Interviewer: The target is the nuclease YhcG, or possibly one domain of it: MNPEENLYSQIADLLSRARLATTHAVNQTMVYTYYEIGRTILEDELNGDQRAEYGKQVLKNLSARLVKEFGKGFSVDNLERMKKFYSLYSPNSL

The starting design is a 65-residue minibinder: SKKEEDAKDFIILFIDMLENMIERTDDPKEIKKLEKILKALKEALKSGGDDLAKAFLIIMKVLFS

Backbone model:
């Protein structure tokens, strides 16, 4: 599986599982899911090519697929915000 | 400041998240809860300053309680 397809698949799986959550846990589950999306993106960036920047194009392609499958709210700007959210509030982050 | 910028970014993210959840939630009681939070976040974003920080702390308490 190529790197962009693997990233999309991980995030799509997170979102699909969150949609199956019960109603009374929906807000906690969705917030945790956005945190996990941020983690998935950041870890993908850190595991990428040593010399290659994690490009805006990767997030653009990811955003387009997520919006098509899961609806609005997954803009490039929001994917970057999810990444920031994880990086500032993770137990291993400083 | 960086703290205010970070808080603003998180509030924007959570506003968009709540709007997405409202579109996908069928339970009117849950919609009312989400709309109340959404309104508070939008007002905090408009007011700025301490209101942003208070709104962010409320979200964090809900998330990690």
């Amino acid at each position: 599986m190529n790197p962009e397809e693997n990233l999309y698949s991980q995030i799509a799986d997170l979102l699909s599982r969150a949609r199956l959550a019960t109603t009374h846990a929906v807000n906690q589950t969705m917030v945790y899911t956005y945190y996990e999306i941020g983690r998935t993106i950041l870890e993908d960036e850190l595991n990428g090519d040593q010399r290659a920047e994690y490009g805006k194009q990767v997030l653009k392609n990811l955003s387009a697929r997520l919006v098509k499958e899961f609806g609005k709210g997954f803009s490039v700007d929001n994917l970057e915000r999810m990444k920031k959210f994880y990086s500032l509030y993770s137990p291993n982050s400083l | 400041s960086k703290k205010e910028e970070d808080a603003k970014d998180f509030i924007i993210l959570f506003i968009d998240m709540l709007e997405n959840m409202i579109e996908r939630t069928d339970d009117p009681k849950e919609i009312k809860k989400l709309e109340k939070i959404l309104k508070a976040l939008k007002e905090a974003l408009k007011s700025g300053g301490d209101d942003l920080a208070k709104a962010f702390l409320i979200i964090m308490k809900v998330l990690f309680s």

Where do they meet?

Designer: On a mostly helical face of the target, where M30, V31, Y34, M82, F85, L88 and Y89 form a hydrophobic surface bordered by the basic R19, K72, R81 and K84. The binder's first helix makes most of the contacts, with help from its third. All structures and outcomes here come from computation, and none from measurement.

Interviewer: Binder D16, in the first helix, hydrogen-bonds to target N78 and rests against it. Is predicted binding impaired by D16N?

Designer: Yes, severely, and the variant has no reliable placement on the target. The substitution keeps the shape but removes the charge, so the carboxylate probably matters. One hydrogen bond hardly explains so large a loss, though.

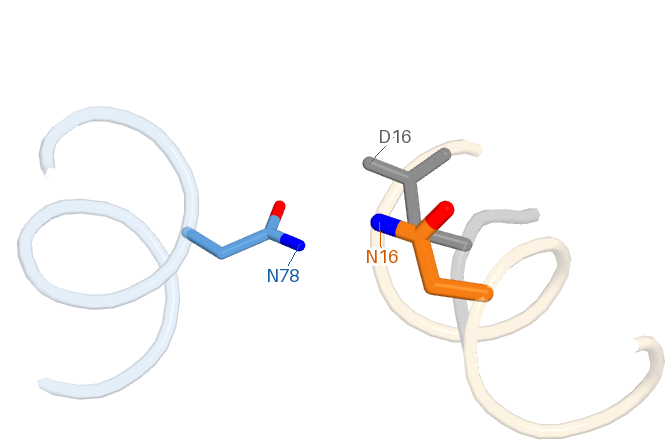
D16N beside target N78, with the old side chain gray, the new one orange and target residues blue. Here and below, any dashes link polar atoms that lie close in one sampled model; the text goes by what most predictions agree on, which may be fewer bonds.

Interviewer: Binder N20 hydrogen-bonds to the backbone of target K72. Is the N20M variant an improvement over the parent, our best design so far?

Designer: No, it's predicted to be on par. Methionine lies against target F74 instead, apparently an even trade of a polar contact for a nonpolar one. The parent stays.

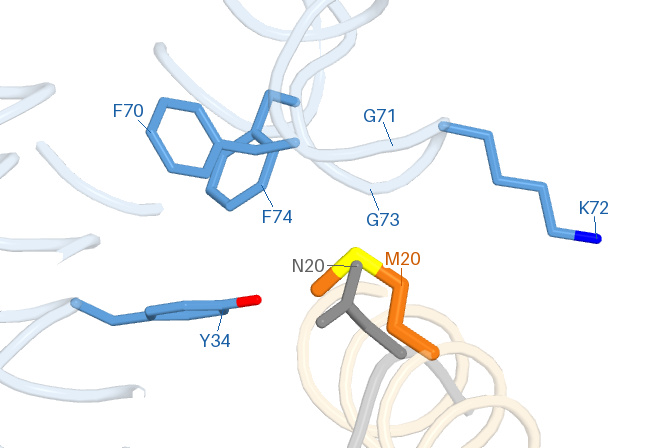
N20M with target Y34 and the stretch from F70 to F74.

Interviewer: Binder E23 forms a salt bridge with target K72. Does E23K make the binder stickier?

Designer: No, less sticky in the prediction, with no dependable bound arrangement. Placing one lysine near another plausibly turns attraction into repulsion.

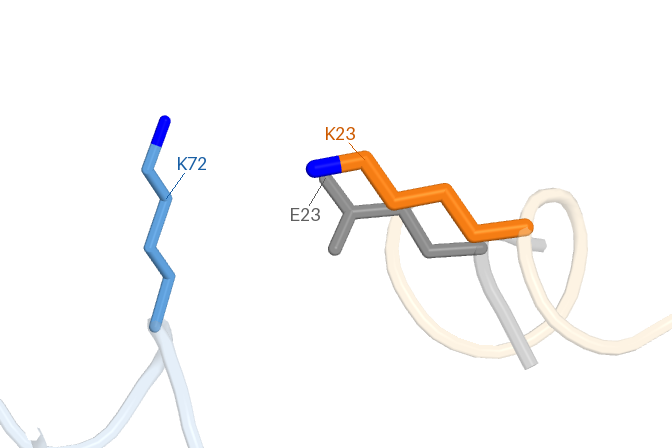
E23K beside target K72.

Interviewer: Binder I12 leans on target R81. Is binding impaired by I12W?

Designer: Yes, the computed loss is large, and where the binder sits becomes uncertain. Tryptophan can stack on arginine, but here it may simply be too bulky.

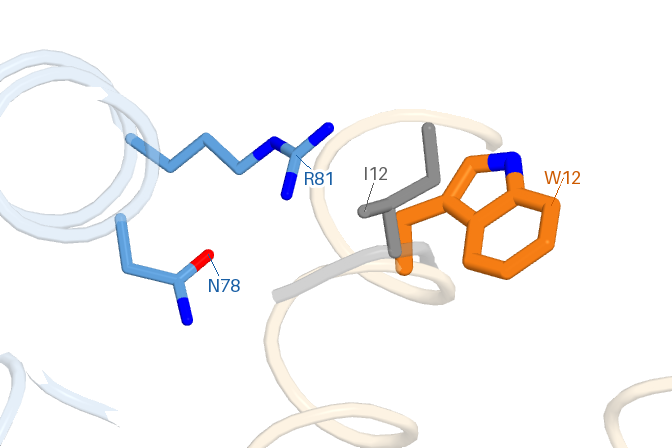
I12W with target N78 and R81.

Interviewer: Binder F10 touches target F85, L88 and Y89. Is F10M an improvement over the parent?

Designer: Yes, a predicted improvement, and it becomes the parent. Methionine contacts target R81, K84, F85 and L88. Elsewhere, binder F64 meets target V31, while binder R24 loses a hydrogen bond to the backbone of target F70. A flexible hydrophobic chain may let the helix settle better than a rigid ring does.

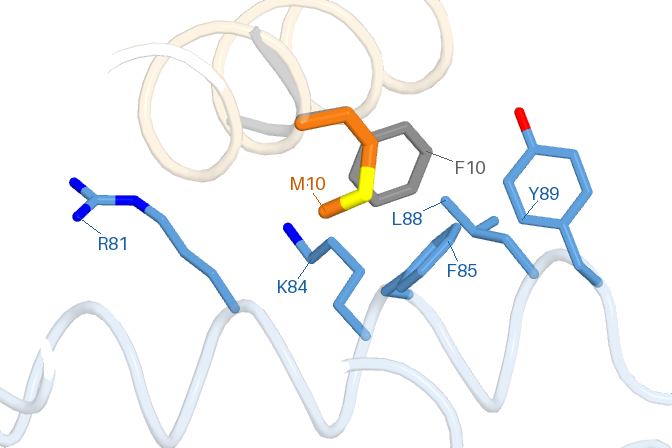
F10M among target R81, K84, F85, L88 and Y89.

Interviewer: In this parent, binder D16 bonds to target N78, binder M21 touches target N27 and M30, binder R24 lies against target R19, and binder E30, in the second helix, meets target T23. Does D16L/M21F/R24L/E30Q make it stickier?

Designer: No, it's modelled as less sticky. Binder L16 now touches target Y34 and G73, and binder L24 reaches target V26, while the other two keep their partners. Binder N20 gains a hydrogen bond to target Y34, but binder L13, M17 and L63 lose contacts. Giving up the bond to target N78 is a plausible cost, although no single substitution can be blamed.

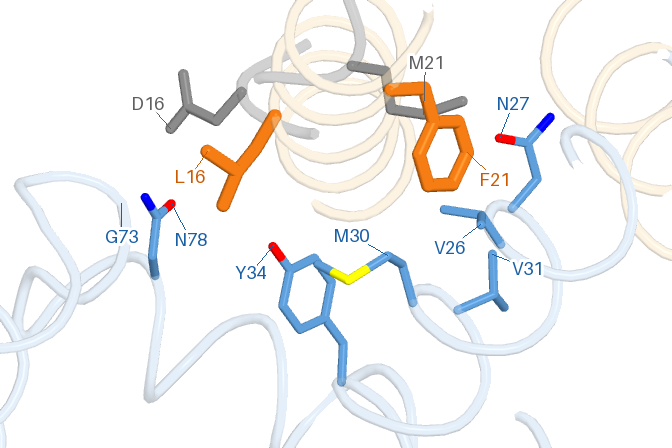
M21F and D16L with target N27, M30, Y34, G73 and N78.

Interviewer: The binder's terminal S65 only grazes target Q28. Is binding impaired by S65Q?

Designer: No, predicted binding is preserved. Glutamine finds no lasting partner, and the backbone of binder L63 loses its hydrogen bond to target Q28. This terminal side chain seems to contribute little, and the parent keeps serine.

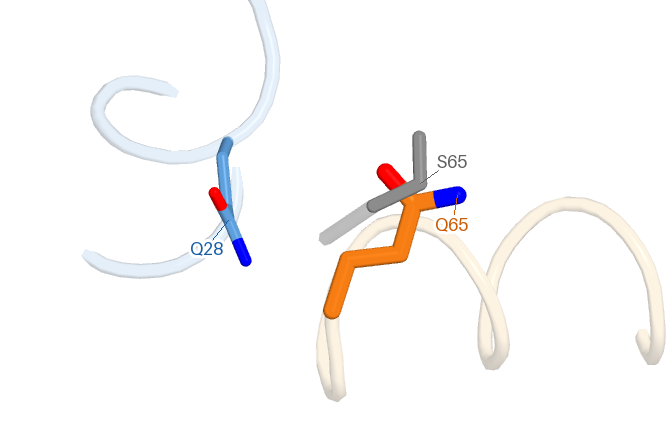
S65Q near target Q28, with the old binder laid onto the new pose.

Interviewer: Binder D9 rests on target R81 and forms salt bridges with both R81 and K84. Is D9A an improvement?

Designer: No, a predicted step backward. Alanine touches target K84 but cannot pair with either charge. Losing those bridges is the likely cost, even though binder R24 also leaves the like-charged target R19.

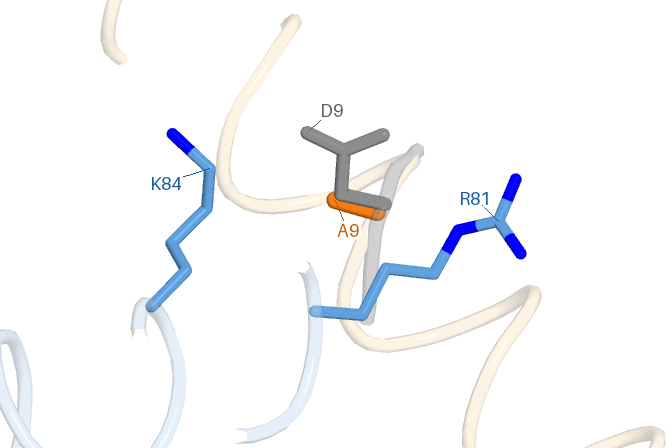
D9A with target R81 and K84.

Interviewer: Binder L13 nestles among target Y34, N78, R81, M82 and F85. Does L13E make the binder stickier?

Designer: No, far less sticky by prediction, and no trustworthy pose emerges. Burying a carboxylate in this largely hydrophobic pocket probably costs much more than the nearby arginine can repay.

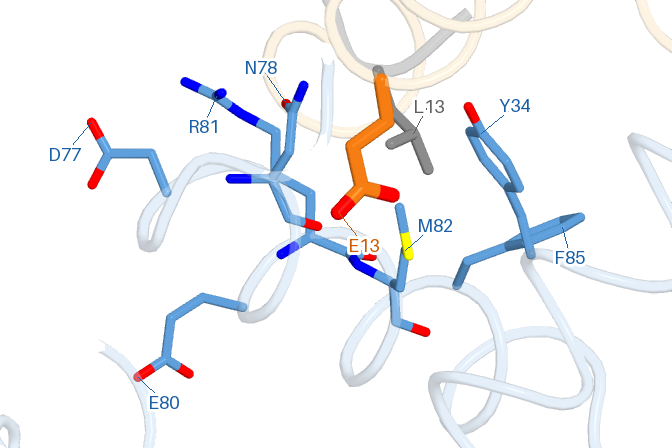
L13E laid onto the earlier design's pose, with target Y34, N78, R81, M82 and F85.

Interviewer: In the third helix, binder F56 sits against target Y89. Is binding impaired by F56Y?

Designer: No, it's expected to be preserved. Tyrosine keeps that contact, though binder F64 loses touch with target V31. The added hydroxyl appears to offer nothing, and the parent is unchanged.

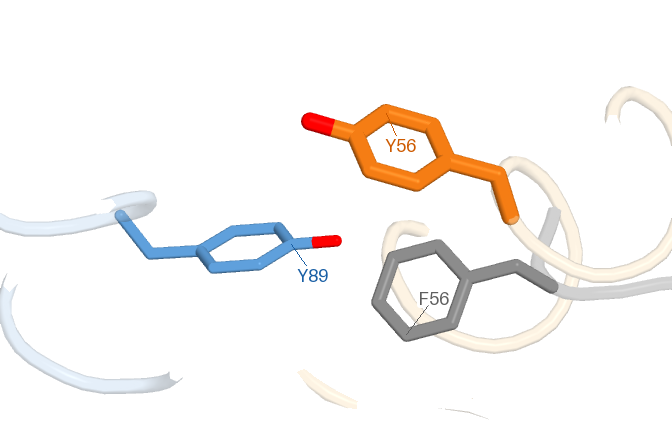
F56Y beside target Y89.

Interviewer: Near the end of the first helix, binder R24 presses against target R19, another positive charge. Is R24W an improvement?

Designer: Yes, a computed improvement, so the parent now carries F10M/R24W. Tryptophan contacts target R19, M30 and F70, with a hydrogen bond to the F70 backbone. Binder N20 gains a bond to target Y34, while binder L63 loses its backbone bond to target Q28. The ring probably helps both by removing repulsion and by covering more surface.

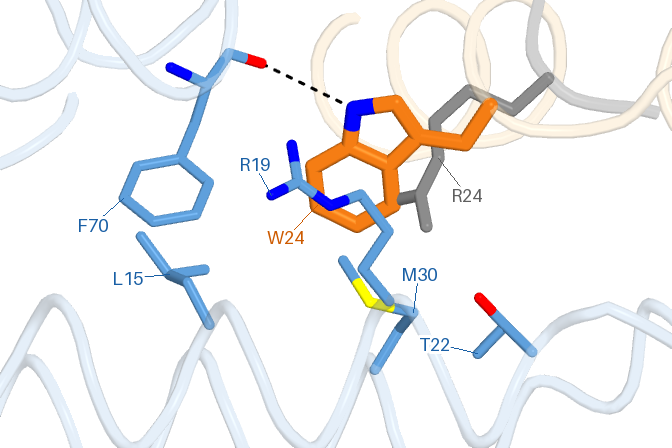
R24W among target L15, R19, T22, M30 and F70.

Interviewer: Binder D16 still bonds to target N78, and binder M17 lies on target M30, V31 and Y34. Binder E30 now has no stable partner, and binder L63 touches target N27 and V31. Does D16L/M17I/E30W/L63T make the binder stickier?

Designer: No, less sticky in the model, and the binder shifts on the target. Its L16 meets target Y34 and G73, its I17 keeps methionine's partners, and its W30 touches target T23 and hydrogen-bonds to target N27. However, its T63 only brushes target V31, and its L13 loses target Y34 and N78. Both variants containing D16L fare worse, which is suggestive, but neither isolates it.

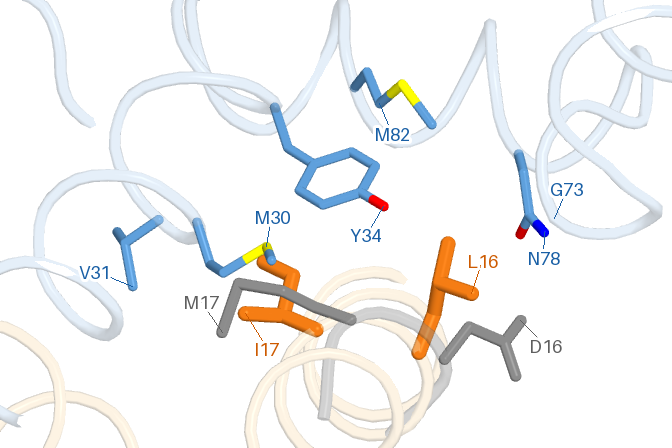
M17I and D16L with target M30, V31, Y34, G73, N78 and M82.

Interviewer: Early in the first helix, binder D6 makes a salt bridge with target K84 and touches target L88. Is binding impaired by D6S?

Designer: Yes, predicted binding is impaired. Serine scarcely reaches either residue, so the cause could be lost charge, lost reach or both.

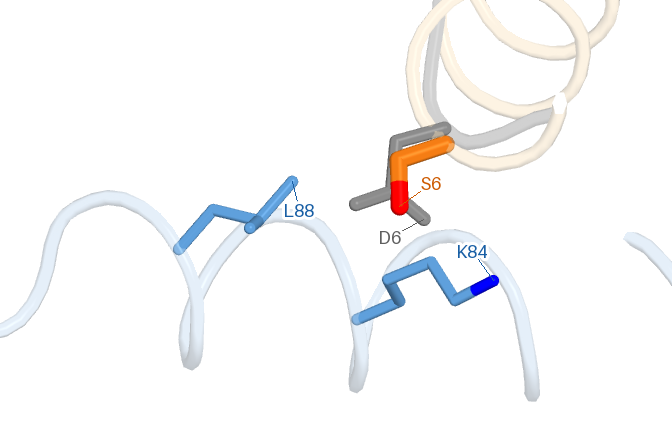
D6S with target K84 and L88.

Interviewer: At the end of the third helix, binder F64 contacts target Q28 and V31, and its backbone hydrogen-bonds to that glutamine. Is F64L an improvement?

Designer: Yes, it's predicted to be, and F64L joins the parent. Leucine keeps the same contacts, and binder M10 regains a contact with target L88. The smaller side chain may fit more comfortably, but the local contacts don't explain the gain.

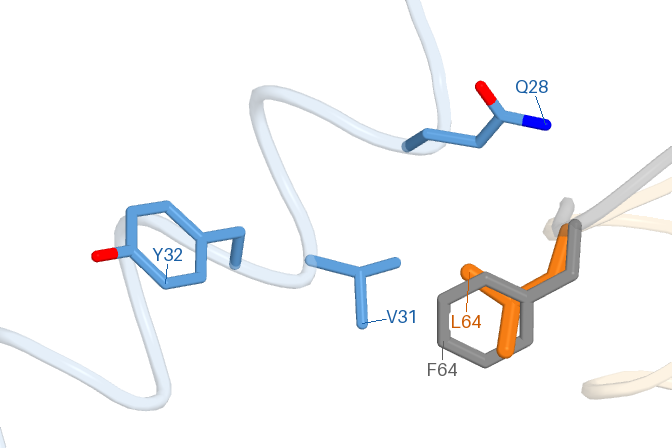
F64L with target Q28, V31 and Y32.

Interviewer: Binder D6 still pairs with target K84 and lies against it and L88. Does D6N make the binder stickier?

Designer: No, about equally sticky by prediction, so aspartate stays. Asparagine hydrogen-bonds to target K84 and still touches L88. Set beside the serine result, this suggests that reach and a polar contact matter more here than charge.

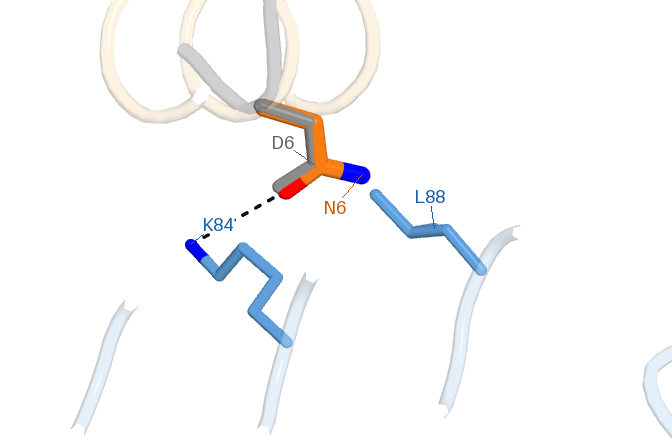
D6N with target K84 and L88.

Interviewer: Binder N20 bonds to the backbone of target K72, and binder M60 rests on target F85. Binder E30 and L57 just skim target T23 and Y89, respectively. Is binding impaired by N20M/E30N/L57E/M60L?

Designer: Not at all; predicted binding is enhanced, and this variant becomes the parent. Binder M20 lies against target Y34 and F74, and binder N30 hydrogen-bonds to target N27. Binder E57 and L60 both contact target Y89, the glutamate adding a hydrogen bond. N20M alone makes little difference in the starting design, so the gain may come from the others or from the combination.

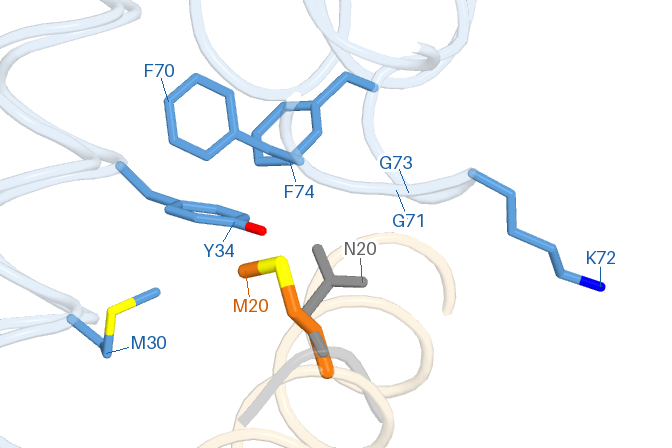
N20M with target M30, Y34 and the stretch from F70 to F74.

Interviewer: Binder I12 touches target R81, and binder L13 sits among target Y34, N78, R81 and M82. Binder D16 bonds to target N78, and binder D27, in a loop, meets target T23. Is I12Y/L13E/D16Q/D27E an improvement?

Designer: No, it's a large predicted step backward, with a shifted pose. Binder E13 forms a salt bridge with target R81 and lies against target K84 and L88, away from leucine's pocket. Binder Q16 rests on target R81, which binder Y12 hardly reaches. Binder E27 has no steady partner, and binder D6 loses its contacts. L13E is damaging alone in an earlier parent and is a likely contributor, though the others may share the blame. A new salt bridge need not mean a better interface.

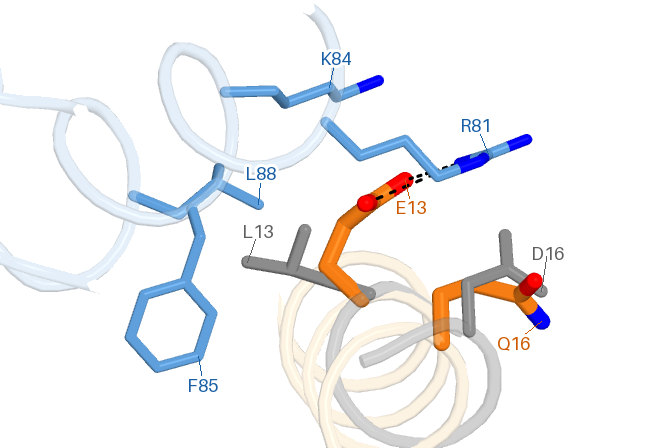
L13E and D16Q with target R81, K84, F85 and L88, the old binder laid onto the new pose.

Interviewer: Binder W24 covers target R19, M30 and F70. Does W24Y make the binder stickier?

Designer: No, it's modelled as about equally sticky, so tryptophan stays. Tyrosine lies against target R19 and hydrogen-bonds both to it and to the backbone of target F70. Either aromatic side chain seems to suit this spot.

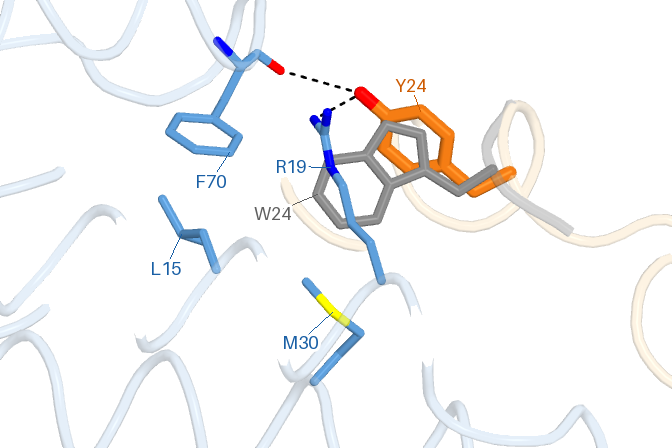
W24Y among target L15, R19, M30 and F70.

Interviewer: Which design comes out best overall?

Designer: The one carrying F10M/N20M/R24W/E30N/L57E/M60L/F64L. It is predicted to bind far better than the start, and its interface is modelled with confidence.

Its sequence is: SKKEEDAKDMIILFIDMLEMMIEWTDDPKNIKKLEKILKALKEALKSGGDDLAKAFEIILKVLLS

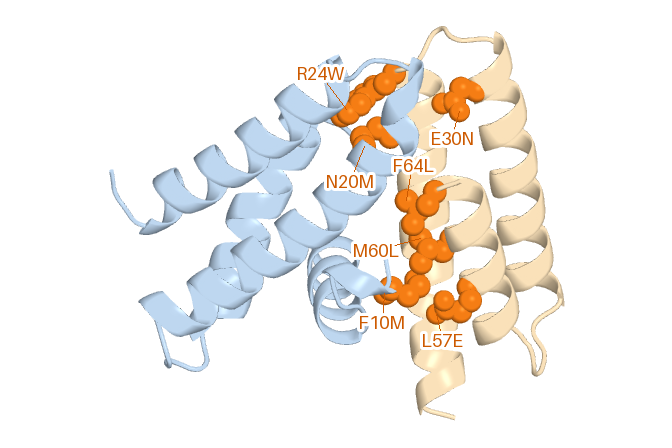
The whole final complex, with the target pale blue, the binder pale orange and side chains that differ from the start as orange spheres.

Interviewer: What does this target want from a binder?

Designer: The predictions favor a hydrophobic stripe along the first helix. Binder L13 sits at its center, with M10, F14, M17, M20 and M21 spread over the surface around target M30, V31, Y34 and F85. Methionine is preferred to phenylalanine at binder position 10, and position 24 suits tryptophan or tyrosine against target R19.

Beside the stripe, they favor aspartate at binder position 9 for target R81 and K84, aspartate at 16 for target N78, and aspartate or asparagine at 6 for target K84. The third helix extends the interface: binder position 56 takes phenylalanine or tyrosine against target Y89, and leucines at binder 63 and 64 cover target V31. Binder M20, N30, E57 and L60 are supported only as a group.

The predictions argue against burying a charge at binder position 13, putting tryptophan at 12, placing lysine at 23 near target K72, trimming the side chains at 6 or 9, or replacing the aspartate at 16, even with something as similar as asparagine.